# Recognition of an oyster glutathione peroxidase by a nanobody

A glutamate on a helix stood out in this site on glutathione peroxidase from Crassostrea gigas. Polar groups from the starting nanobody's N terminus, CDR1 and CDR3 converged on it, beside a row of leucines, an exposed strand edge and a charged loop.

Target sequence: MTADVYTNISRPVATASKAVRFTYQYHQLNAYVGEDSHLRVMGFPCNQFGHQEPADNATELFNGLKYVRPGSDFVPTFDIMGIGDVNGEKESFVYTYLKERCRLPDEAKFNPHESFWKTFKIRDVVWNFEKFLVDSNGVPVLRFLSTVEPMDILKISKLLLNDPSCNSCLETELKILESKYPKK

Starting nanobody: EVQLVESGGGLVQPGGSLTLSCAASGSTFGITDMAWYRQAPGKKRELVAGISRGGNTDYMDSVKGRFTISRDNAKNSVYLQMNSLRAEDTAVYYCTATKAYGGYLIYFNYWGQGTLVTVSS

Folding the sequences together gives this model.
């Protein structure tokens, strides 16, 4: 039984930009999977946000993580999937599946002028490091926007491992987590 | 927690009409999108229609012009008017509601138990 996080991750770039503001989460993804062998992360390198200068192949990707950003000899201990799109005409059908079952409402803010896909859909992934939490049956249960950190999701994932049918348990933890991310 | 109860399914002849209803109860504050999905025997569950709190709608291509989704925010209810029904519309139809937490940073999906629609002569 596993609880899987699917997250679109930024590709390493040398310069500061909006695309790199969440690259500190790479360390948290390692820590997250280190907490329990039943916690898994599926990282999808994606070039569609923030005018990234992306790696063209796996070697460039891993070298960028190690030497550039986050740097300091970083080695991911979670699964890195193939480089690809999460939105638009060439989007991975994994992301078609996730987005179809974990909708992002109209009220989510979005700036299409920073996007690199030609056909915008209102429920598309809106930035790097969005996370979909998927239960052991392959059902996406929760969607987290970029600012919600992997270590904040940890307790919710452990609840899914122990009692996937307890919506009230999950709601209680979501309300606790909500206090860290106030509405203002 | 949110509970969703679908109703209105049944047997109908091709070309006929049905209205599905779904009421959300419990901790309904923060519900954003509501939607209808369907699953035919041996097929994957697919989105039929969705509607935002503000009334923006989306439909799968094969139902455009035949189905209309609507909602009543005061009743926390969503409806699917299905016209010109075809045999391929036979499926279990599921109501969903998405609830937002943390200033619209976290989205949790609730699912109903489903209501069967059978289109057969």
């Amino acid at each position: 039984m596993t609880a899987d996080v699917y997250t679109n991750i930024s590709r390493p770039v040398a310069t500061a930009s909006k695309a790199v503001r969440f690259t500190y989460q790479y360390h948290q993804l390692n820590a997250y999977v280190g907490e329990d062998s039943h916690l898994r992360v599926m990282g999808f390198p994606c070039n569609q946000f923030g005018h990234q200068e992306p790696a063209d192949n796996a070697t460039e990707l891993f070298n960028g993580l190690k030497y550039v950003r986050p740097g300091s000899d970083f080695v991911p201990t979670f699964d890195i999937m193939g480089i690809g799109d999460v939105n638009g005409e060439k989007e991975s059908f994994v992301y078609t599946y996730l987005k179809e079952r974990c909708r992002l409402p109209d009220e989510a803010k979005f700036n299409p002028h920073e996007s690199f896909w030609k056909t915008f859909k209102i429920r598309d992934v809106v930035w790097n490091f969005e996370k979909f939490l998927v239960d052991s049956n392959g059902v996406p249960v929760l969607r987290f926007l970029s600012t919600v950190e992997p270590m904040d999701i940890l307790k919710i994932s452990k609840l899914l491992l122990n009692d996937p049918s307890c919506n009230s348990c999950l709601e209680t933890e979501l309300k606790i987590l909500e206090s860290k991310y106030p509405k203002k | 927690e949110v509970q969703l109860v679908e109703s209105g399914g049944g047997l109908v002849q091709p070309g006929g009409s049905l209205t599905l209803s779904c009421a959300a109860s419990g901790s309904t504050f923060g519900i954003t999108d509501m939607a209808w999905y369907r699953q035919a025997p041996g097929k994957k569950r697919e989105l039929v229609a969705g509607i935002s709190r503000g009334g923006n709608t989306d439909y799968m291509d094969s139902v455009k012009g035949r189905f209309t989704i609507s909602r009543d925010n005061a009743k926390n209810s969503v409806y699917l008017q299905m016209n010109s029904l075809r045999a391929e519309d036979t499926a279990v139809y599921y109501c969903t509601a998405t609830k937002a937490y943390g200033g619209y940073l976290i989205y949790f999906n609730y699912w109903g138990q489903g209501t069967l629609v059978t289109v057969s002569s």

All structures and effects described here were computed, and none was measured by experiment. Numbering is sequential along each chain and follows no antibody scheme. Each variant was built on and compared with the reference, the best design up to that point.

## CDR3 along the helix and strand

Y101R replaced a binder tyrosine that hydrogen-bonded to that glutamate, target E171, and lay against target L174 and E178. The predicted result was far poorer binding. No reliable pose emerged, but an arginine, although matched in charge to the helix, may have been a poor substitute for the flat ring.

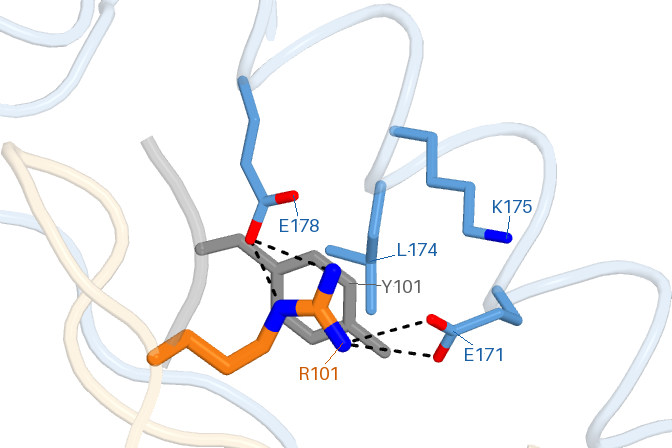
Y101R, with the old side chain in gray, the new one in orange, and target E171, L174, K175 and E178 in blue. Each close-up shows one of several predicted models, with close polar atoms joined by dashes; some don't hold up in repeat predictions, and the text doesn't count them.

G103S+Y107E changed a glycine that grazed target Y181 and K183, and a tyrosine that covered target L104, P105 and L145 while pairing with the backbone of R143. Computed against the reference, the outcome was strongly negative for binding. The complex could not be placed with confidence. A carboxylate among nonpolar groups was a plausible cost, though the serine may have contributed.

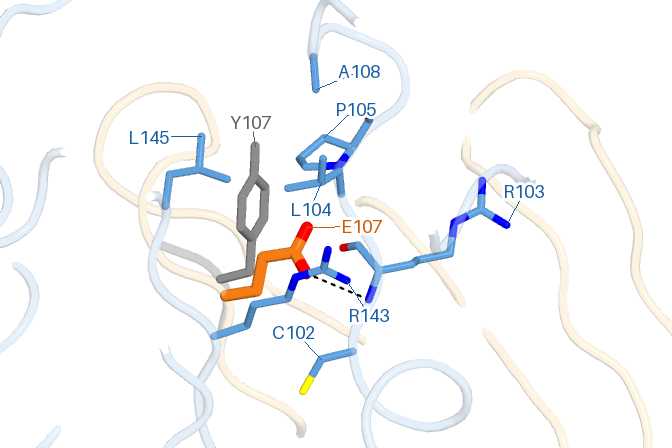
Y107E beside target L104, P105, R143 and L145.

T98Y+G102K altered a threonine at the fringe of target R103 and a glycine whose backbone hydrogen-bonded to target E178. Against the reference, the pair was predicted to make a far poorer binder. No dependable geometry was available to explain this, although either larger side chain might have distorted CDR3.

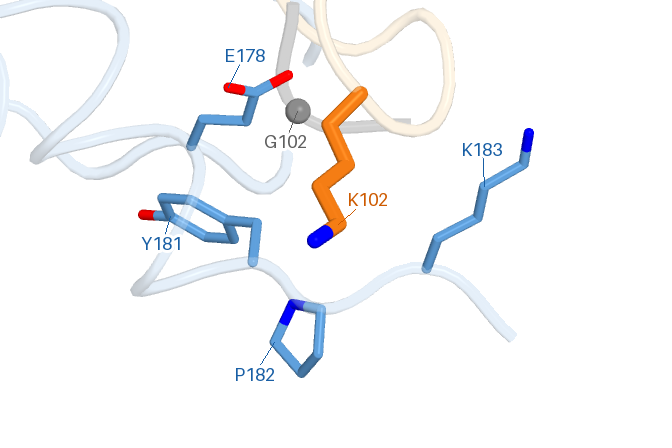
G102K near target E178, Y181 and K183.

I106L+F108N changed the binder's hydrophobic center: I106 rested on target F144, V148 and L177, and F108 on target V141, L142, N167, L170 and L174. For this variant, the interface was modelled to bind far worse. Its pose was uncertain, but a short, polar asparagine would probably have covered the leucines poorly.

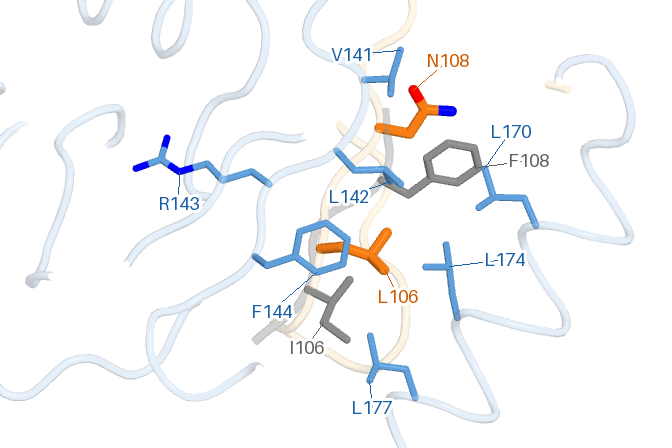
I106L+F108N among target L142, F144, L170, L174 and L177.

I106W+F108Q replaced the same residues over the same nonpolar patch. The predicted verdict was much poorer binding, again without a trustworthy pose. Crowding by tryptophan and lost packing with glutamine were both possible, and the pair could not distinguish them.

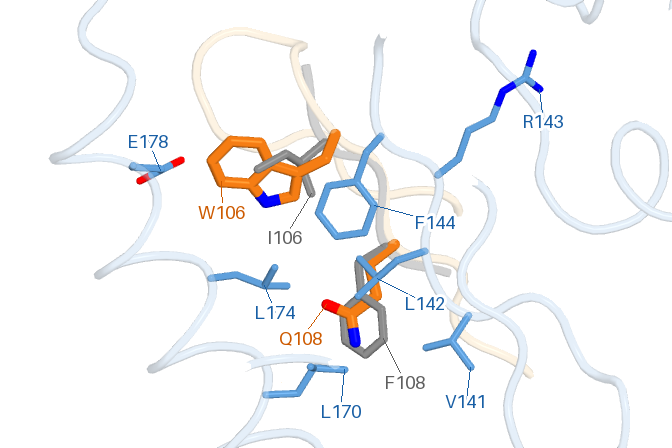
I106W+F108Q with target L142, F144, L170 and L174.

F29M+G102Y changed a CDR1 phenylalanine that skimmed target K183, along with the glycine bonded to target E178. The computed comparison with the reference came out negative for binding. Contacts could not be assigned reliably. This second loss involving binder G102 suggested a need for glycine's small size or flexibility, though neither variant isolated it.

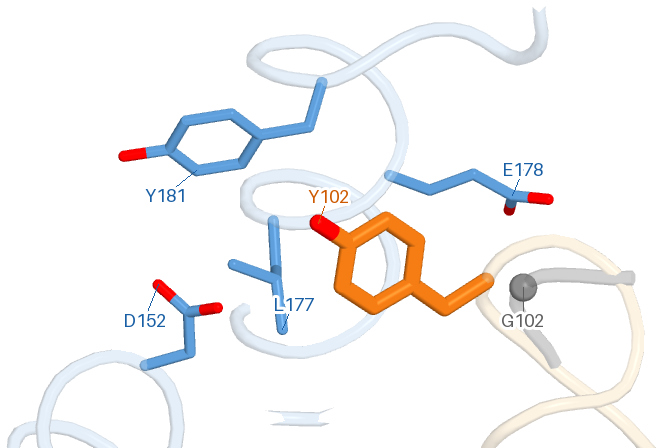
G102Y near target L177, E178 and Y181.

Y101M+F108L replaced the tyrosine bonded to target E171 and the phenylalanine lying between the target's strand and helix. Relative to the reference, it was expected to be a poorer binder. M101 touched target L174 and K175 without the hydrogen bond, while L108 retained only target L142 and L174. The missing bond and thinner packing could each have mattered.

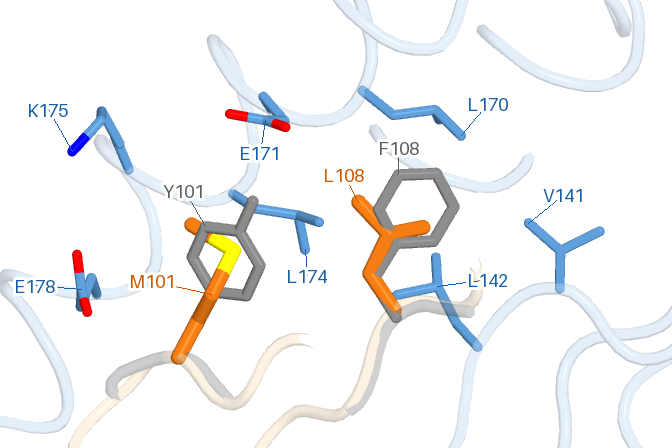
Y101M+F108L against target L142, L170, E171, L174 and K175.

G103D+I106F altered the glycine near target Y181 and K183 and the isoleucine on target F144, V148 and L177. This variant's interface was predicted to bind about the same, so the starting design remained the reference. D103 leaned on target K183, and F106 reached target L142, F144, L174, L177 and E178. The patch seemed to accept a larger nonpolar group, with any gain perhaps offset by losses such as binder E1's bond to target E171.

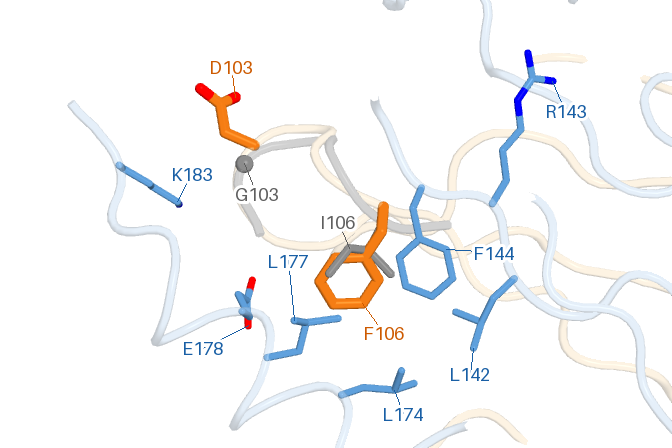
G103D+I106F with target F144, L174, L177 and K183.

## The charged loop and the strand edge

D33N+Y107L changed the tyrosine over target L104, P105 and L145, and a CDR1 aspartate that formed salt bridges with target R103 and R123 but sat close to target E107. The bottom line was improved predicted binding, and the variant became the reference. N33 hydrogen-bonded to the backbone of target R103 and L104. L107 lay against target L104 and R143 and preserved the backbone pairing. Relief of repulsion from target E107 may have helped, but the credit belonged to the pair.

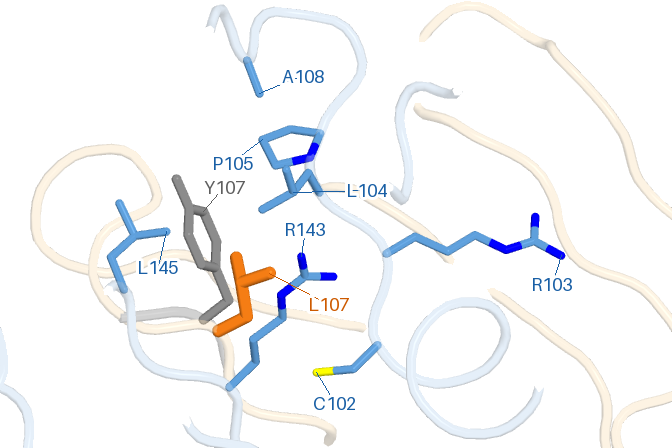
Y107L beside target L104, P105, R143 and L145.

F108R+N109L replaced the phenylalanine on target V141, L142, L170 and L174, and an asparagine bonded to the backbone of target R101, P140 and V141. Computed against the reference, the outcome was positive for binding, and both substitutions were carried forward. R108 still covered the target leucines, and it added a hydrogen bond to target N167 and a salt bridge to E171. L109 rested on target R101 and kept the backbone pairing with V141. Arginine's nonpolar stem and charged tip plausibly suited a greasy patch with an acidic rim, though its effect was not isolated.

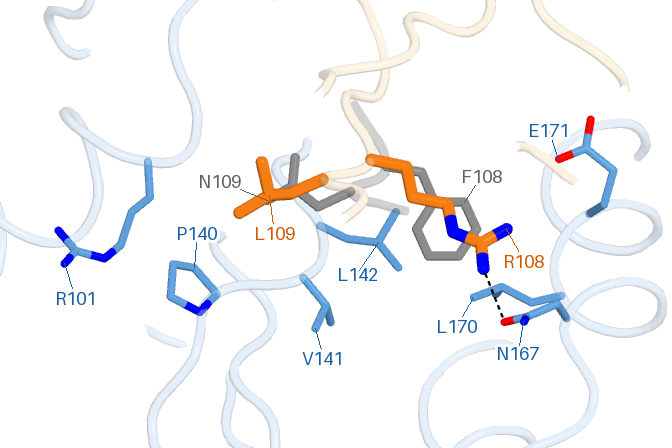
F108R+N109L with target R101, V141, L142, N167 and E171.

## The acidic helix face

Y101L exchanged the tyrosine that bonded to target E171 and lay across E171, L174 and E178. Against the reference, it was predicted to leave a far poorer binder. Leucine kept only target L174, and binder G102, Y104 and L105 lost contact with target K184. Nonpolar character alone apparently could not replace the ring and hydroxyl.

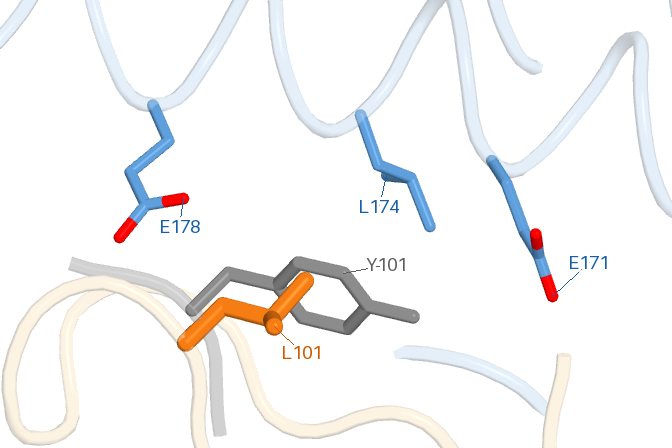
Y101L facing target E171, L174 and E178.

Y101T put a shorter hydroxyl-bearing residue in place of the same helix-spanning tyrosine. For this variant, the modelled interface bound far worse. Threonine scarcely reached target E178, and binder K99 lost its salt bridge to target E171. A hydroxyl seemed of little use without the ring's reach.

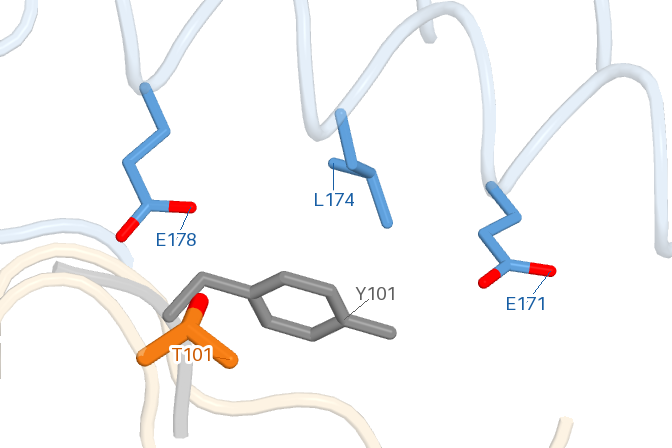
Y101T facing target E171, L174 and E178.

## The flanking loops

N33S shortened the binder side chain that bonded to the backbone of target R103 and L104. The prediction came down to much poorer binding. Serine only brushed target R103 and made neither bond, which suggested that the amide's length and geometry mattered.

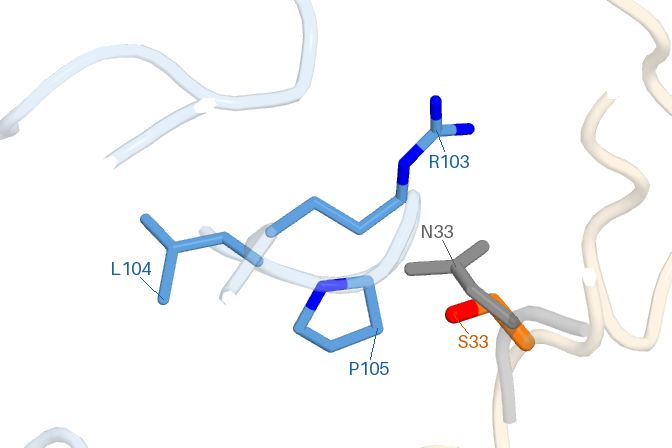
N33S beside target R103, L104 and P105.

L105V trimmed a leucine that touched target V148, Y181 and K184 and paired with the backbone of L145. Set against the reference, the computed effect on binding was negative. Valine maintained these contacts except the one with target V148, so its shorter reach was the likely cost.

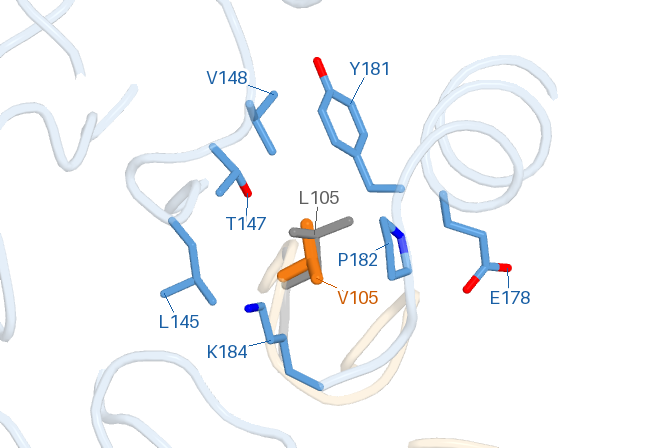
L105V among target L145, V148, Y181 and K184.

## Across the helix and strand edge

Y101R+L109N replaced the tyrosine on target E171, L174 and E178 and reverted the leucine resting on target R101. Compared with the reference, the variant was expected to be a far poorer binder. The new arginine formed salt bridges with target E171 and E178, and N109 regained its bonds to the target backbone, but binder G102 and Y104 lost hold of target K184. Together with Y101R alone, this suggested that charge pairing could not replace the tyrosine's fit.

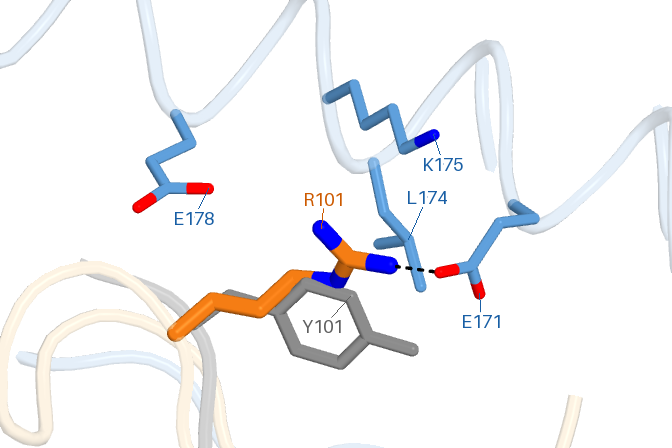
Y101R against target E171, L174, K175 and E178.

L107I moved the branch point of a side chain that touched target L104 and R143. The resulting interface was predicted to bind better, and the variant became the reference. I107 kept only the backbone pairing with target R143. Binder G54 gained a bond to target D106 and binder I106 reached target E178, while polar contacts from binder N33, R53 and N56 disappeared. These changes did not clearly explain the gain; isoleucine's preference for strand geometry was one possibility.

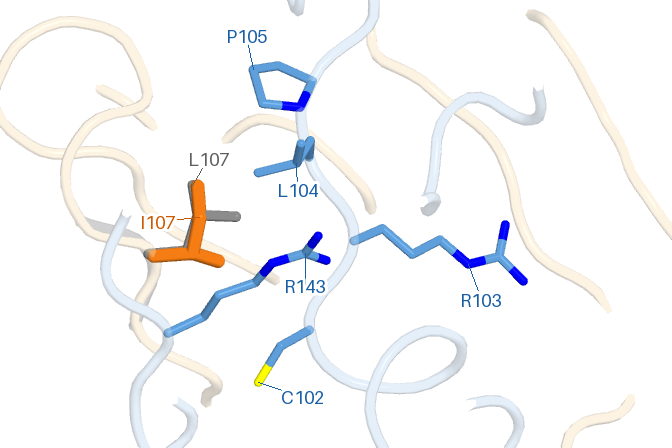
L107I beside target R103, L104, P105 and R143.

I107E+R108Y changed the isoleucine paired with target R143 and the arginine spanning the target leucines and E171. The predicted outcome was far poorer binding. No credible pose was obtained, but tyrosine could not have kept the salt bridge, and glutamate at binder position 107 again accompanied a large loss.

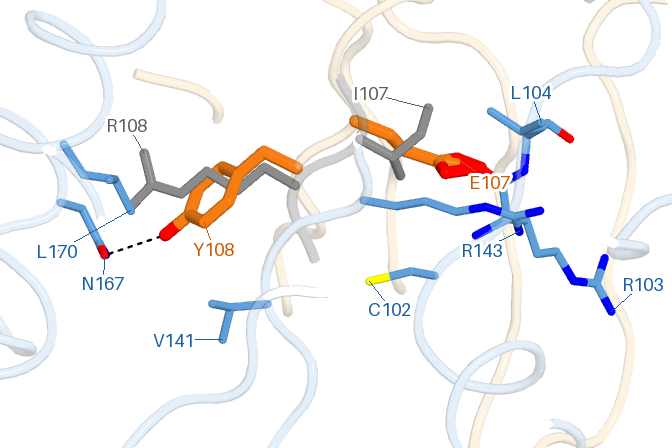
I107E+R108Y with target L104, V141, R143, N167 and L170.

## The whole interface

The best design carried D33N+Y107I+F108R+N109L. It had a confidently modelled interface and was predicted to bind far better than the starting nanobody.

Final sequence: EVQLVESGGGLVQPGGSLTLSCAASGSTFGITNMAWYRQAPGKKRELVAGISRGGNTDYMDSVKGRFTISRDNAKNSVYLQMNSLRAEDTAVYYCTATKAYGGYLIIRLYWGQGTLVTVSS

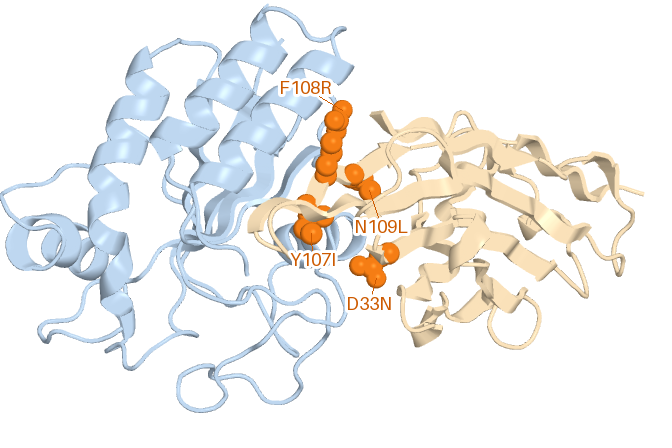
The final complex, with the target in pale blue, the binder in pale orange and the side chains that differ from the start as orange spheres.

The predictions favored a CDR3 whose backbone at positions 105, 107 and 109 paired with target L145, R143 and V141. Along that stretch, they preferred leucine to valine at 105, isoleucine to leucine at 107, and accepted either isoleucine or phenylalanine at 106. Arginine at 108, covering the target leucines and reaching E171, was favored jointly with leucine at 109. The clearest single preferences were tyrosine at binder position 101, against the acidic helix, and asparagine over serine at 33, against the loop backbone.

They disfavored every replacement tried for binder Y101, even one offering salt bridges. On the weaker evidence of paired substitutions, they also argued against bulky residues at binder position 102, glutamate at 107, and neutral amides, leucine or tyrosine at 108.